The target is a DUF2591 domain-containing protein.

Target sequence: MSETVEVKIWDLEGAALNWAVAMAEGEEVIVHDIGQYRYDVRGGIHCCKYGCTFGPRSITEEVERYEPSDSWAQGGPLIEKHRFEFEWIGSDWHGEPLRFFTACGCDMPADAASAGPTHLIAACRAIVRAKLGETINVPAELIK

Starting minibinder: EVFFNVYIRSNKEITPEVRREIMRLAGKISSRIDAIAVVMKILRRNGYVGPGIELEVKVKPAQ

Predicted structure:
């Protein structure tokens, strides 16, 4: 049994956030160390989708990062699925710079609305909050 | 425990029902940026975000 760490939604980012989205969306994922390859400097421990292909003399493993919070290819379908609305908050009227996006899906309760520095992060946080609540237990390996 | 005061100014009158919804939902959130997100969503769903509508929202710690 791997260790977990309790994390508040507004502190979720990176691999921990991606894993939380997988839990909220029911995606089958594993925590996996993909290593570093010459063409992919984002190696290390990630939330991943795993597959195997069996051949006559080999087993081929396919591992792909599940990263909806920083990949539009993965996060865009979630934005569409949940029919997200966003607001840009640049500053308040009295000069406090704020500079974040708010996000909430059309069918989500208003108190699931969440914020983040990018559309994808804000949307992913809202998905997690709507389904799993204000805190989530995440595998400790995904917290550095 | 930190709660937030919410100040709203608009050229469209804010109904008592919307004020109560904002106070109920936003007052339970301890993160300022999430409180802003919730307030903005309530306002949008109730027609306070759009062309021709002037809207100012300020969220400050209550203490």
């Amino acid at each position: 049994m791997s260790e977990t760490v309790e994390v508040k939604i507004w502190d979720l980012e990176g691999a921990a956030l991606n894993w939380a989205v997988a839990m909220a969306e029911g995606e089958e994922v594993i925590v996996h160390d993909i290593g570093q390859y010459r063409y992919d400097v984002r190696g290390g421990i990630h939330c991943c989708k795993y597959g195997c292909t069996f051949g006559p003399r080999s087993i081929t493993e396919e591992v792909e990062r599940y990263e909806p919070s920083d990949s539009w290819a993965q996060g865009g379908p979630l934005i569409e699925k949940h029919r997200f609305e966003f607001e840009w908050i640049g500053s308040d009227w009295h000069g406090e710079p704020l500079r974040f996006f708010t996000a909430c899906g059309c069918d989500m309760p208003a108190d699931a609305a969440s914020a983040g520095p990018t559309h994808l992060i804000a949307a992913c946080r809202a998905i997690v909050r709507a389904k799993l609540g204000e805190t989530i237990n995440v595998p400790a390996e995904l917290i550095k | 425990e930190v709660f937030f005061n919410v100040y709203i100014r608009s050229n469209k009158e804010i109904t008592p029902e919307v004020r109560r919804e904002i106070m109920r939902l936003a007052g339970k959130i301890s993160s300022r940026i999430d409180a802003i997100a919730v307030v903005m969503k309530i306002l949008r769903r109730n027609g306070y975000v759009g062309p021709g509508i002037e809207l100012e929202v300020k969220v400050k710690p209550a203490q």

Every structure and outcome here is a computed prediction, with nothing measured in a lab.

The first design carries L25F, in the binder's first helix, where Leu25 rests against the target's Asp111. Predicted binding persists essentially unchanged, so the starting design remains the incumbent, the best so far. Phe25 meets the same residue, and its larger ring apparently adds little.

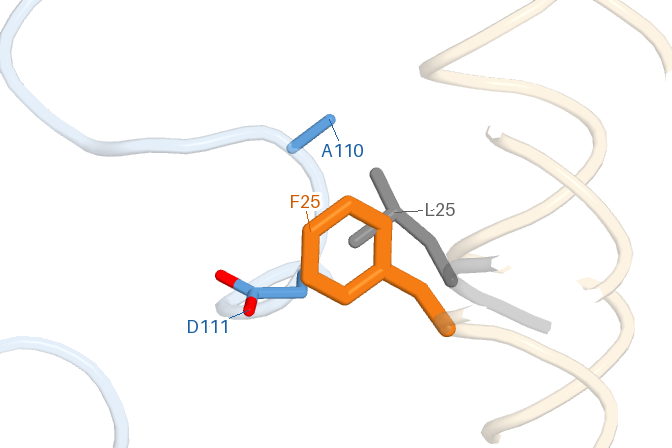
L25F beside target Ala110 and Asp111, with the old side chain gray, the new one orange and target residues blue. Throughout, dashed lines are the polar contacts of just the one model drawn; some don't hold up in repeat predictions, and the text doesn't count them.

I36E/K41R alters the second helix, where Ile36 lies against target Ile89 and Phe100, and Lys41 pairs with target Glu85 while touching Cys104 and Ala110. As modeled, the pair impairs binding. No reliable pose emerges. A charge on a hydrophobic patch is a plausible cause, though neither replacement is tested alone.

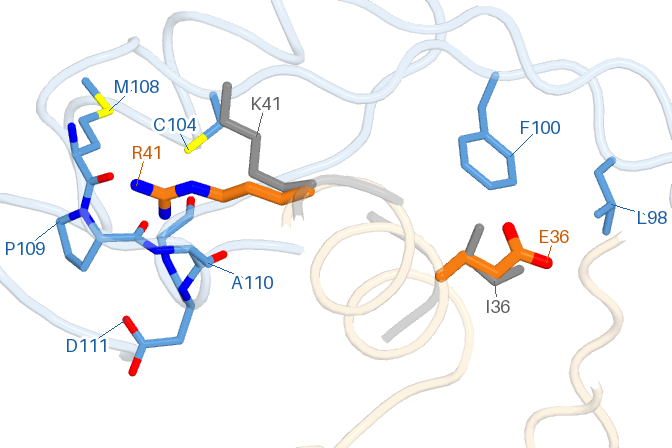
I36E/K41R overlaid on the incumbent's pose, near target Phe100, Cys104 and Ala110.

A37F/R45N replaces Ala37, nestled against target Thr102, Ala113 and Ser114, and Arg45, which hydrogen-bonds to the target backbone at Gly105 and Met108. The computed binding call is a loss. The binder cannot be placed with confidence, perhaps because a phenyl ring overfills the alanine's space.

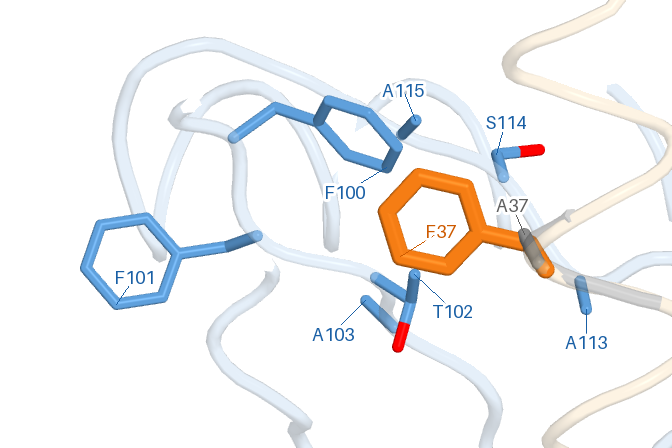
A37F overlaid on the incumbent's pose, near target Thr102, Ala113 and Ser114.

V38H changes a second-helix valine that contacts target Asp111. It yields a binder predicted to grip less firmly than the incumbent. With no dependable pose, contacts cannot explain this, but histidine may be too bulky or polar here.

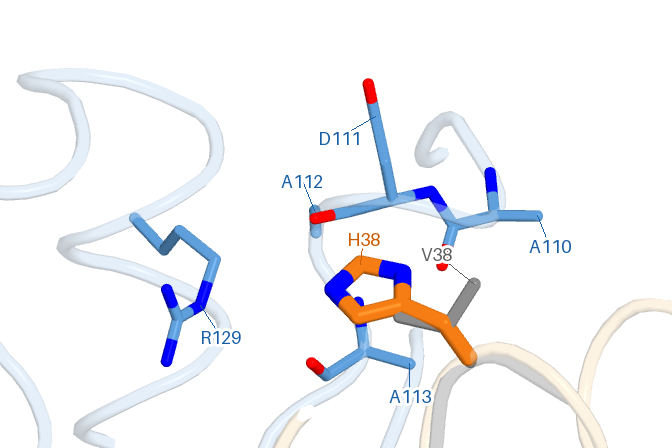
V38H overlaid on the incumbent's pose, near target Ala110, Asp111 and Ala113.

D34H/A37E replaces Asp34, the salt-bridge partner of target Arg129, along with the closely fitted Ala37. Predicted binding weakens relative to the incumbent, and the pose is uncertain. Either the loss of the charge pair or crowding at position 37 could be responsible.

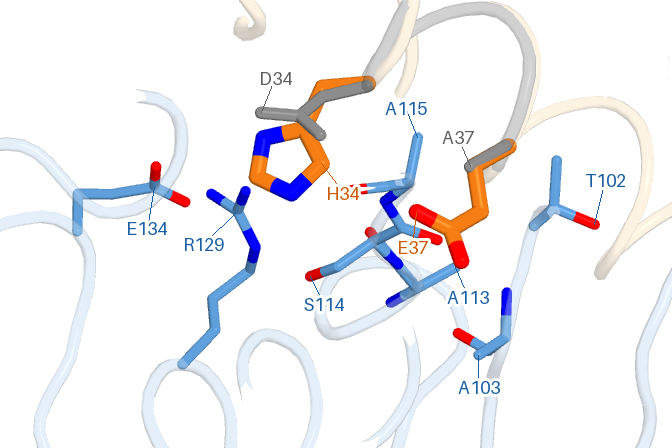
D34H/A37E overlaid on the incumbent's pose, near target Thr102, Ser114 and Arg129.

R45W exchanges the arginine that reaches the backbone of target Gly105 and Met108. For this variant, modeled binding stays about level. Trp45 finds no lasting contact, which suggests that those hydrogen bonds are dispensable and points toward A37F in the earlier loss.

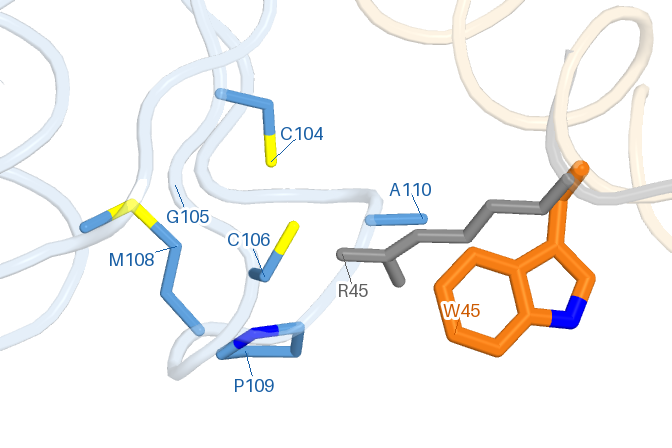
R45W beside target Gly105, Cys106 and Met108.

M40Q replaces a second-helix methionine that only grazes target Ile89. In the model, it appears to leave binding unaffected. Gln40 leans on target Glu87 and hydrogen-bonds to it, but that bond may merely replace one made with water.

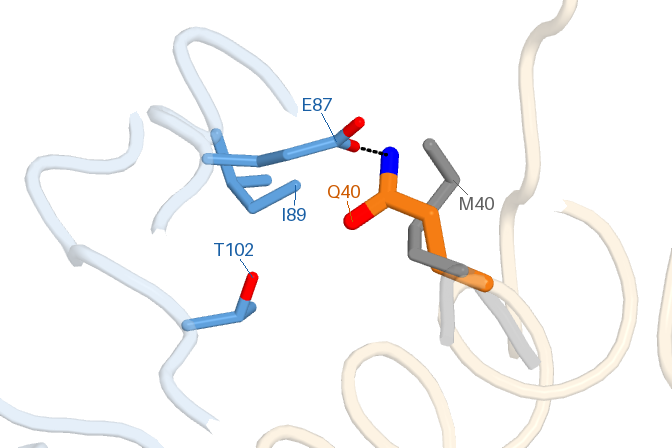
M40Q beside target Glu87, Ile89 and Thr102.

V38I/K41E enlarges the valine next to target Asp111 and reverses the charge facing target Glu85. The predicted binding call is a loss, and no trustworthy pose results. Repulsion between the glutamates is a likely reason, although Ile38 may contribute.

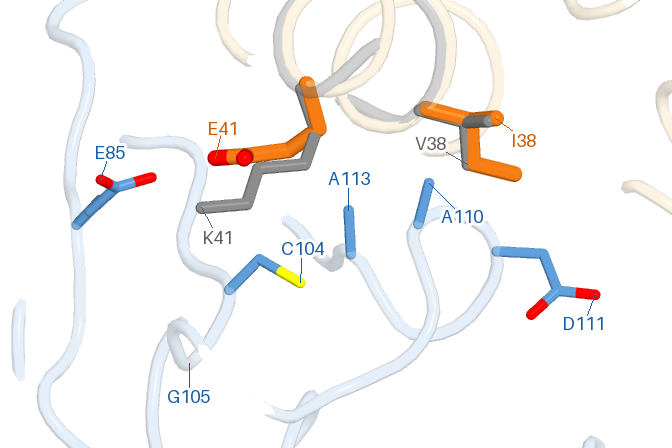
V38I/K41E overlaid on the incumbent's pose, near target Glu85, Cys104 and Asp111.

K41T/V57N changes the same lysine together with Val57, a second-strand residue that skims target Trp93. The resulting binder is expected to hold about as firmly as the incumbent. Thr41 still touches target Cys104 and Ala110, while Asn57 has no stable partner. Binder Asp34 now meets target Trp10, and binder Arg44 takes up a salt bridge with Glu85, possibly covering for the lysine.

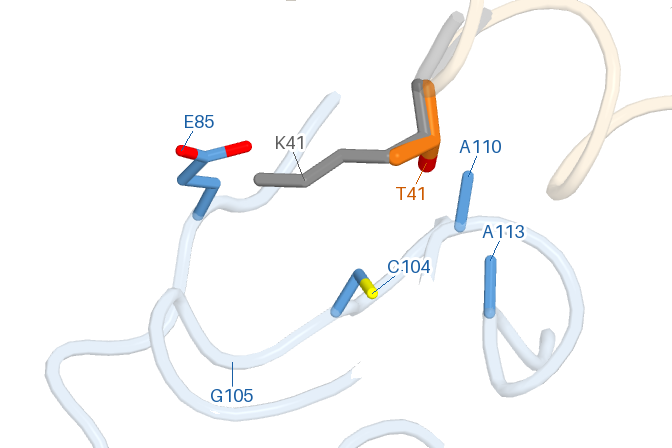
K41T beside target Glu85, Cys104 and Ala110.

R44N replaces the second-helix arginine paired with target Glu87. The computed call is no real change in binding. Asn44 hardly reaches Glu87, and binder Lys41 adds a contact with target Ala113. This salt bridge seems to contribute little.

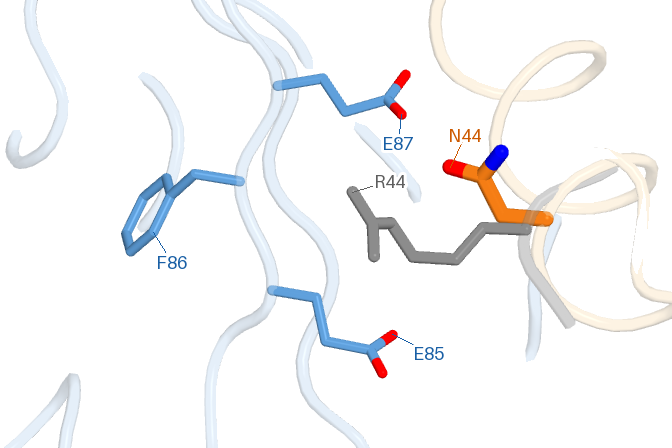
R44N beside target Glu85, Phe86 and Glu87.

S31N/K58L alters loop residue Ser31, which sits against target Trp10, and second-strand Lys58, which touches and hydrogen-bonds to target His94. For this variant, predicted binding improves greatly, and it becomes the incumbent. Asn31 stays on Trp10, while Leu58 spreads across target Asp92, Trp93 and His94. Binder Tyr7 also settles against Trp93, and binder Asp34 against target Arg129. Leucine plausibly suits the target's aromatic loop better than a charged side chain does, but the two replacements' shares cannot be separated.

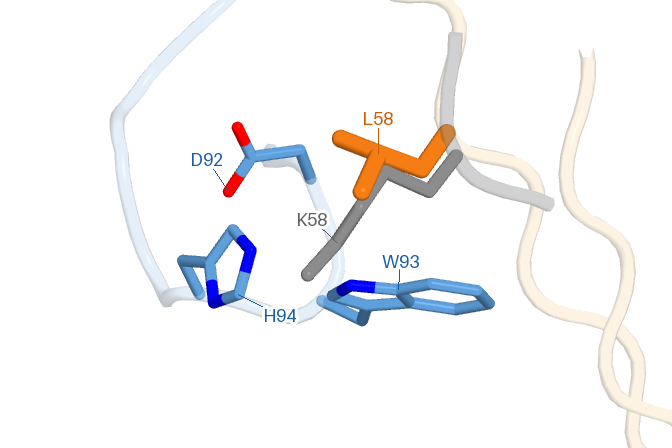
K58L beside target Asp92, Trp93 and His94.

I33L, early in the second helix, replaces an isoleucine touching target Phe100 and Ala115. As modeled, it enhances binding and is carried forward. Leu33 keeps only the Phe100 contact, so the contacts alone do not explain the gain. Leucine's greater preference for helices may help.

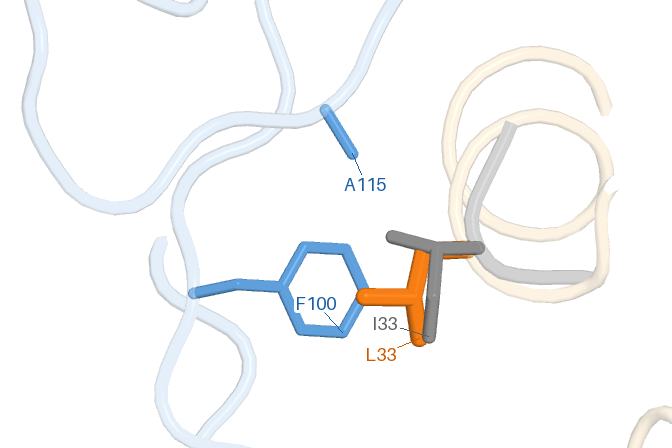
I33L beside target Phe100 and Ala115.

I8K/D34T changes first-strand Ile8, which brushes target Trp93, and Asp34, which now both pairs with target Arg129 and hydrogen-bonds to the backbone of target Ala115. The predicted binding call is a loss. Binder Lys8 makes no consistent contact, and Thr34 touches target Trp10 instead. Elsewhere the binder gains contacts with target Trp10 and Ala113 but sheds some with Glu85, Ile89 and Trp93. The missing carboxylate is the likelier cause, though it is not isolated.

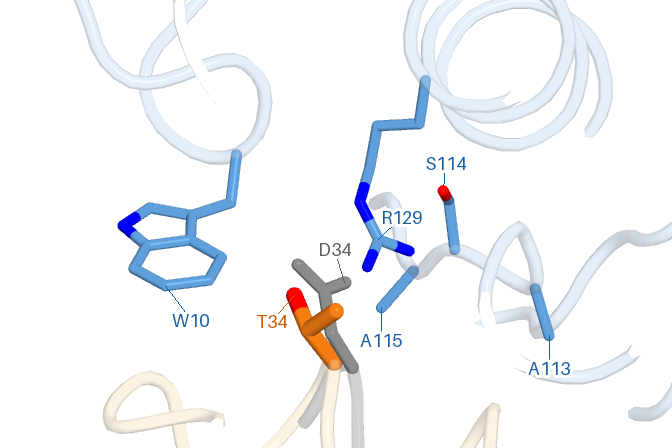
D34T beside target Trp10, Ala115 and Arg129.

N31L replaces the loop asparagine lying against target Trp10. It yields a binder predicted to grip far less firmly than the incumbent. Leu31 holds no steady contact, and binder Asp34 loses its packing against target Arg129. Serine and asparagine can both cap the start of a helix, so leucine may fail to support the turn into the second helix.

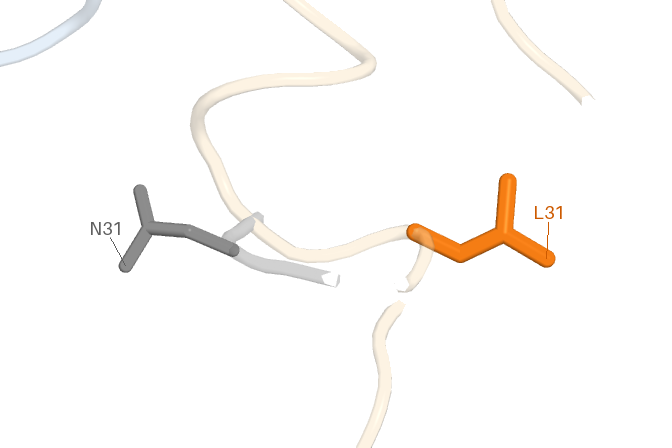
N31L, with the incumbent overlaid on the new pose and no target residue near enough to draw.

L25Q/L33I replaces the leucine beside target Asp111 and restores isoleucine opposite target Phe100. Computed binding weakens relative to the incumbent. Gln25 only skims target Ala110 and Asp111, Ile33 regains target Ala115, and binder Arg45 bonds to the backbone of target Gly105. The result fits the earlier preference for Leu33, though Gln25 may also cost something.

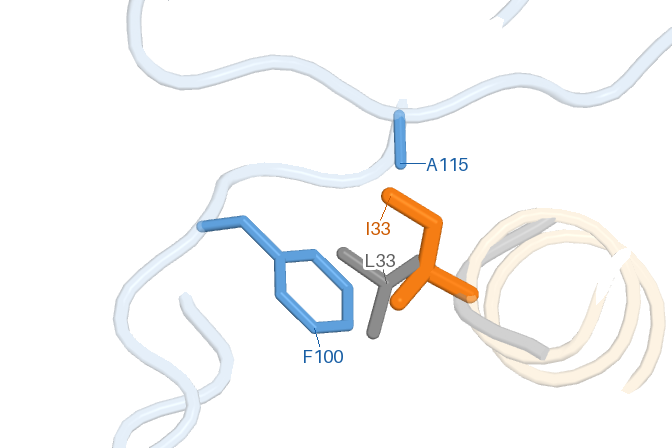
L33I beside target Phe100 and Ala115.

I29K changes a loop isoleucine at the fringe of target Asp111, Arg129 and Glu134. For this variant, predicted binding remains about the same, and the incumbent stays. Lys29 bonds to the Asp111 backbone and pairs with Glu134, but sits near the like-charged Arg129. The second helix gains contacts with target Gly105 and Ala110, while binder Leu25 leaves Asp111 and binder Asp34 loses its backbone bond and its packing on Arg129. Gains and losses seem to cancel.

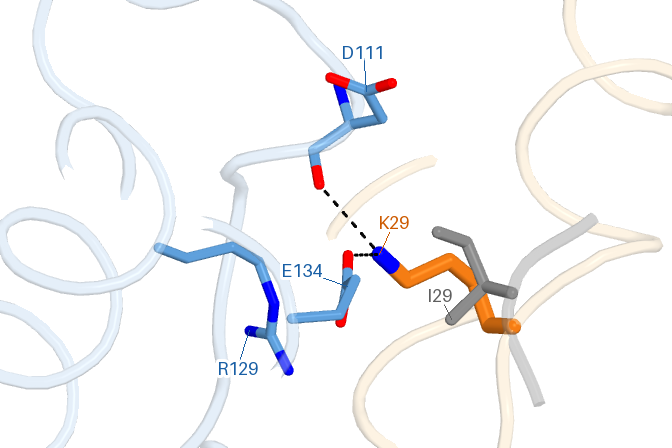
I29K beside target Asp111, Arg129 and Glu134.

I29K/S30E combines that lysine with a replacement of Ser30, which lightly touches target Trp10 and Glu134. In the model, the pair enhances binding, making this the new incumbent. Lys29 and the surrounding contacts behave much as before, while Glu30 forms a salt bridge with target Lys8 and rests on Trp10. Since I29K alone is neutral, Glu30 appears to make the difference, though whether it needs Lys29 is untested.

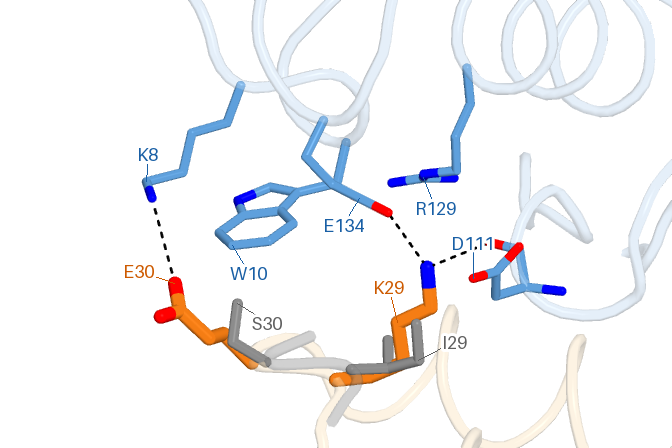
I29K/S30E beside target Lys8, Trp10, Asp111, Arg129 and Glu134.

D34Y/I36T replaces the aspartate paired with target Arg129 and the isoleucine covering target Ile89 and Phe100. The computed binding call is a large loss, with no credible pose. Tyrosine removes the charge and threonine offers less hydrophobic surface, and either or both could matter.

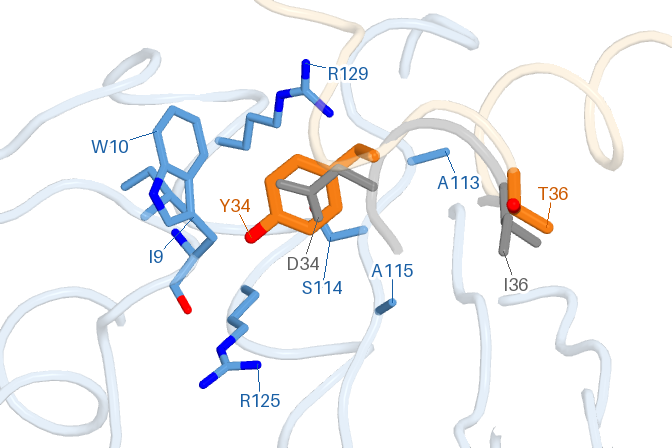
D34Y/I36T near target Trp10, Ala115 and Arg129.

The best design overall carries I29K/S30E/S31N/I33L/K58L. It is predicted to bind far better than the start, with a confidently modeled interface.

Final sequence: EVFFNVYIRSNKEITPEVRREIMRLAGKKENRLDAIAVVMKILRRNGYVGPGIELEVLVKPAQ

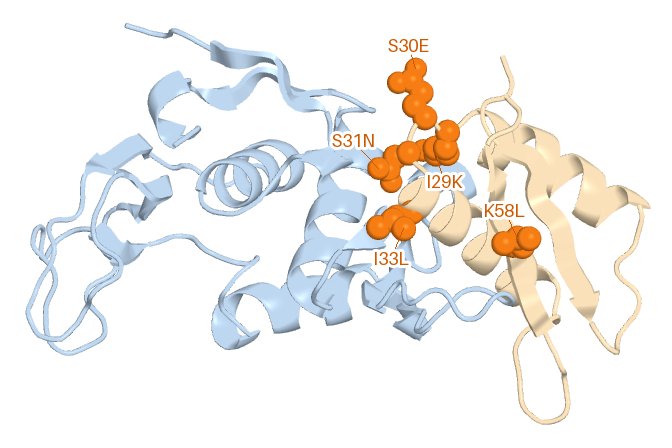
The final complex, with the target pale blue, the binder pale orange and side chains that differ from the start as orange spheres.

The predictions favor an interface centered on the binder's second helix, with leucine at 33 against target Phe100, a hydrophobic Ile36 over target Ile89 and Phe100, a small Ala37, and a compact Val38 beside target Asp111. Asp34 supplies the negative charge for target Arg129, and Lys41 a positive one for target Glu85, although threonine is tolerated at 41. The evidence for positions 34, 36, 37 and 41 comes only from paired replacements.

In the preceding loop, the predictions favor Glu30 facing target Lys8, accompanied by Lys29, and a small polar residue such as Asn31 against target Trp10. On the strands, the preferred design sets Leu58 against target Trp93, along with binder Tyr7, Arg9 and Glu56. Binder positions 25, 40, 44 and 45 each tolerate the single replacement tried. The models argue against leucine at 31 and histidine at 38 and, less directly, against losing the acid at 34, a polar residue at 36, bulk at 37 and a negative charge at 41.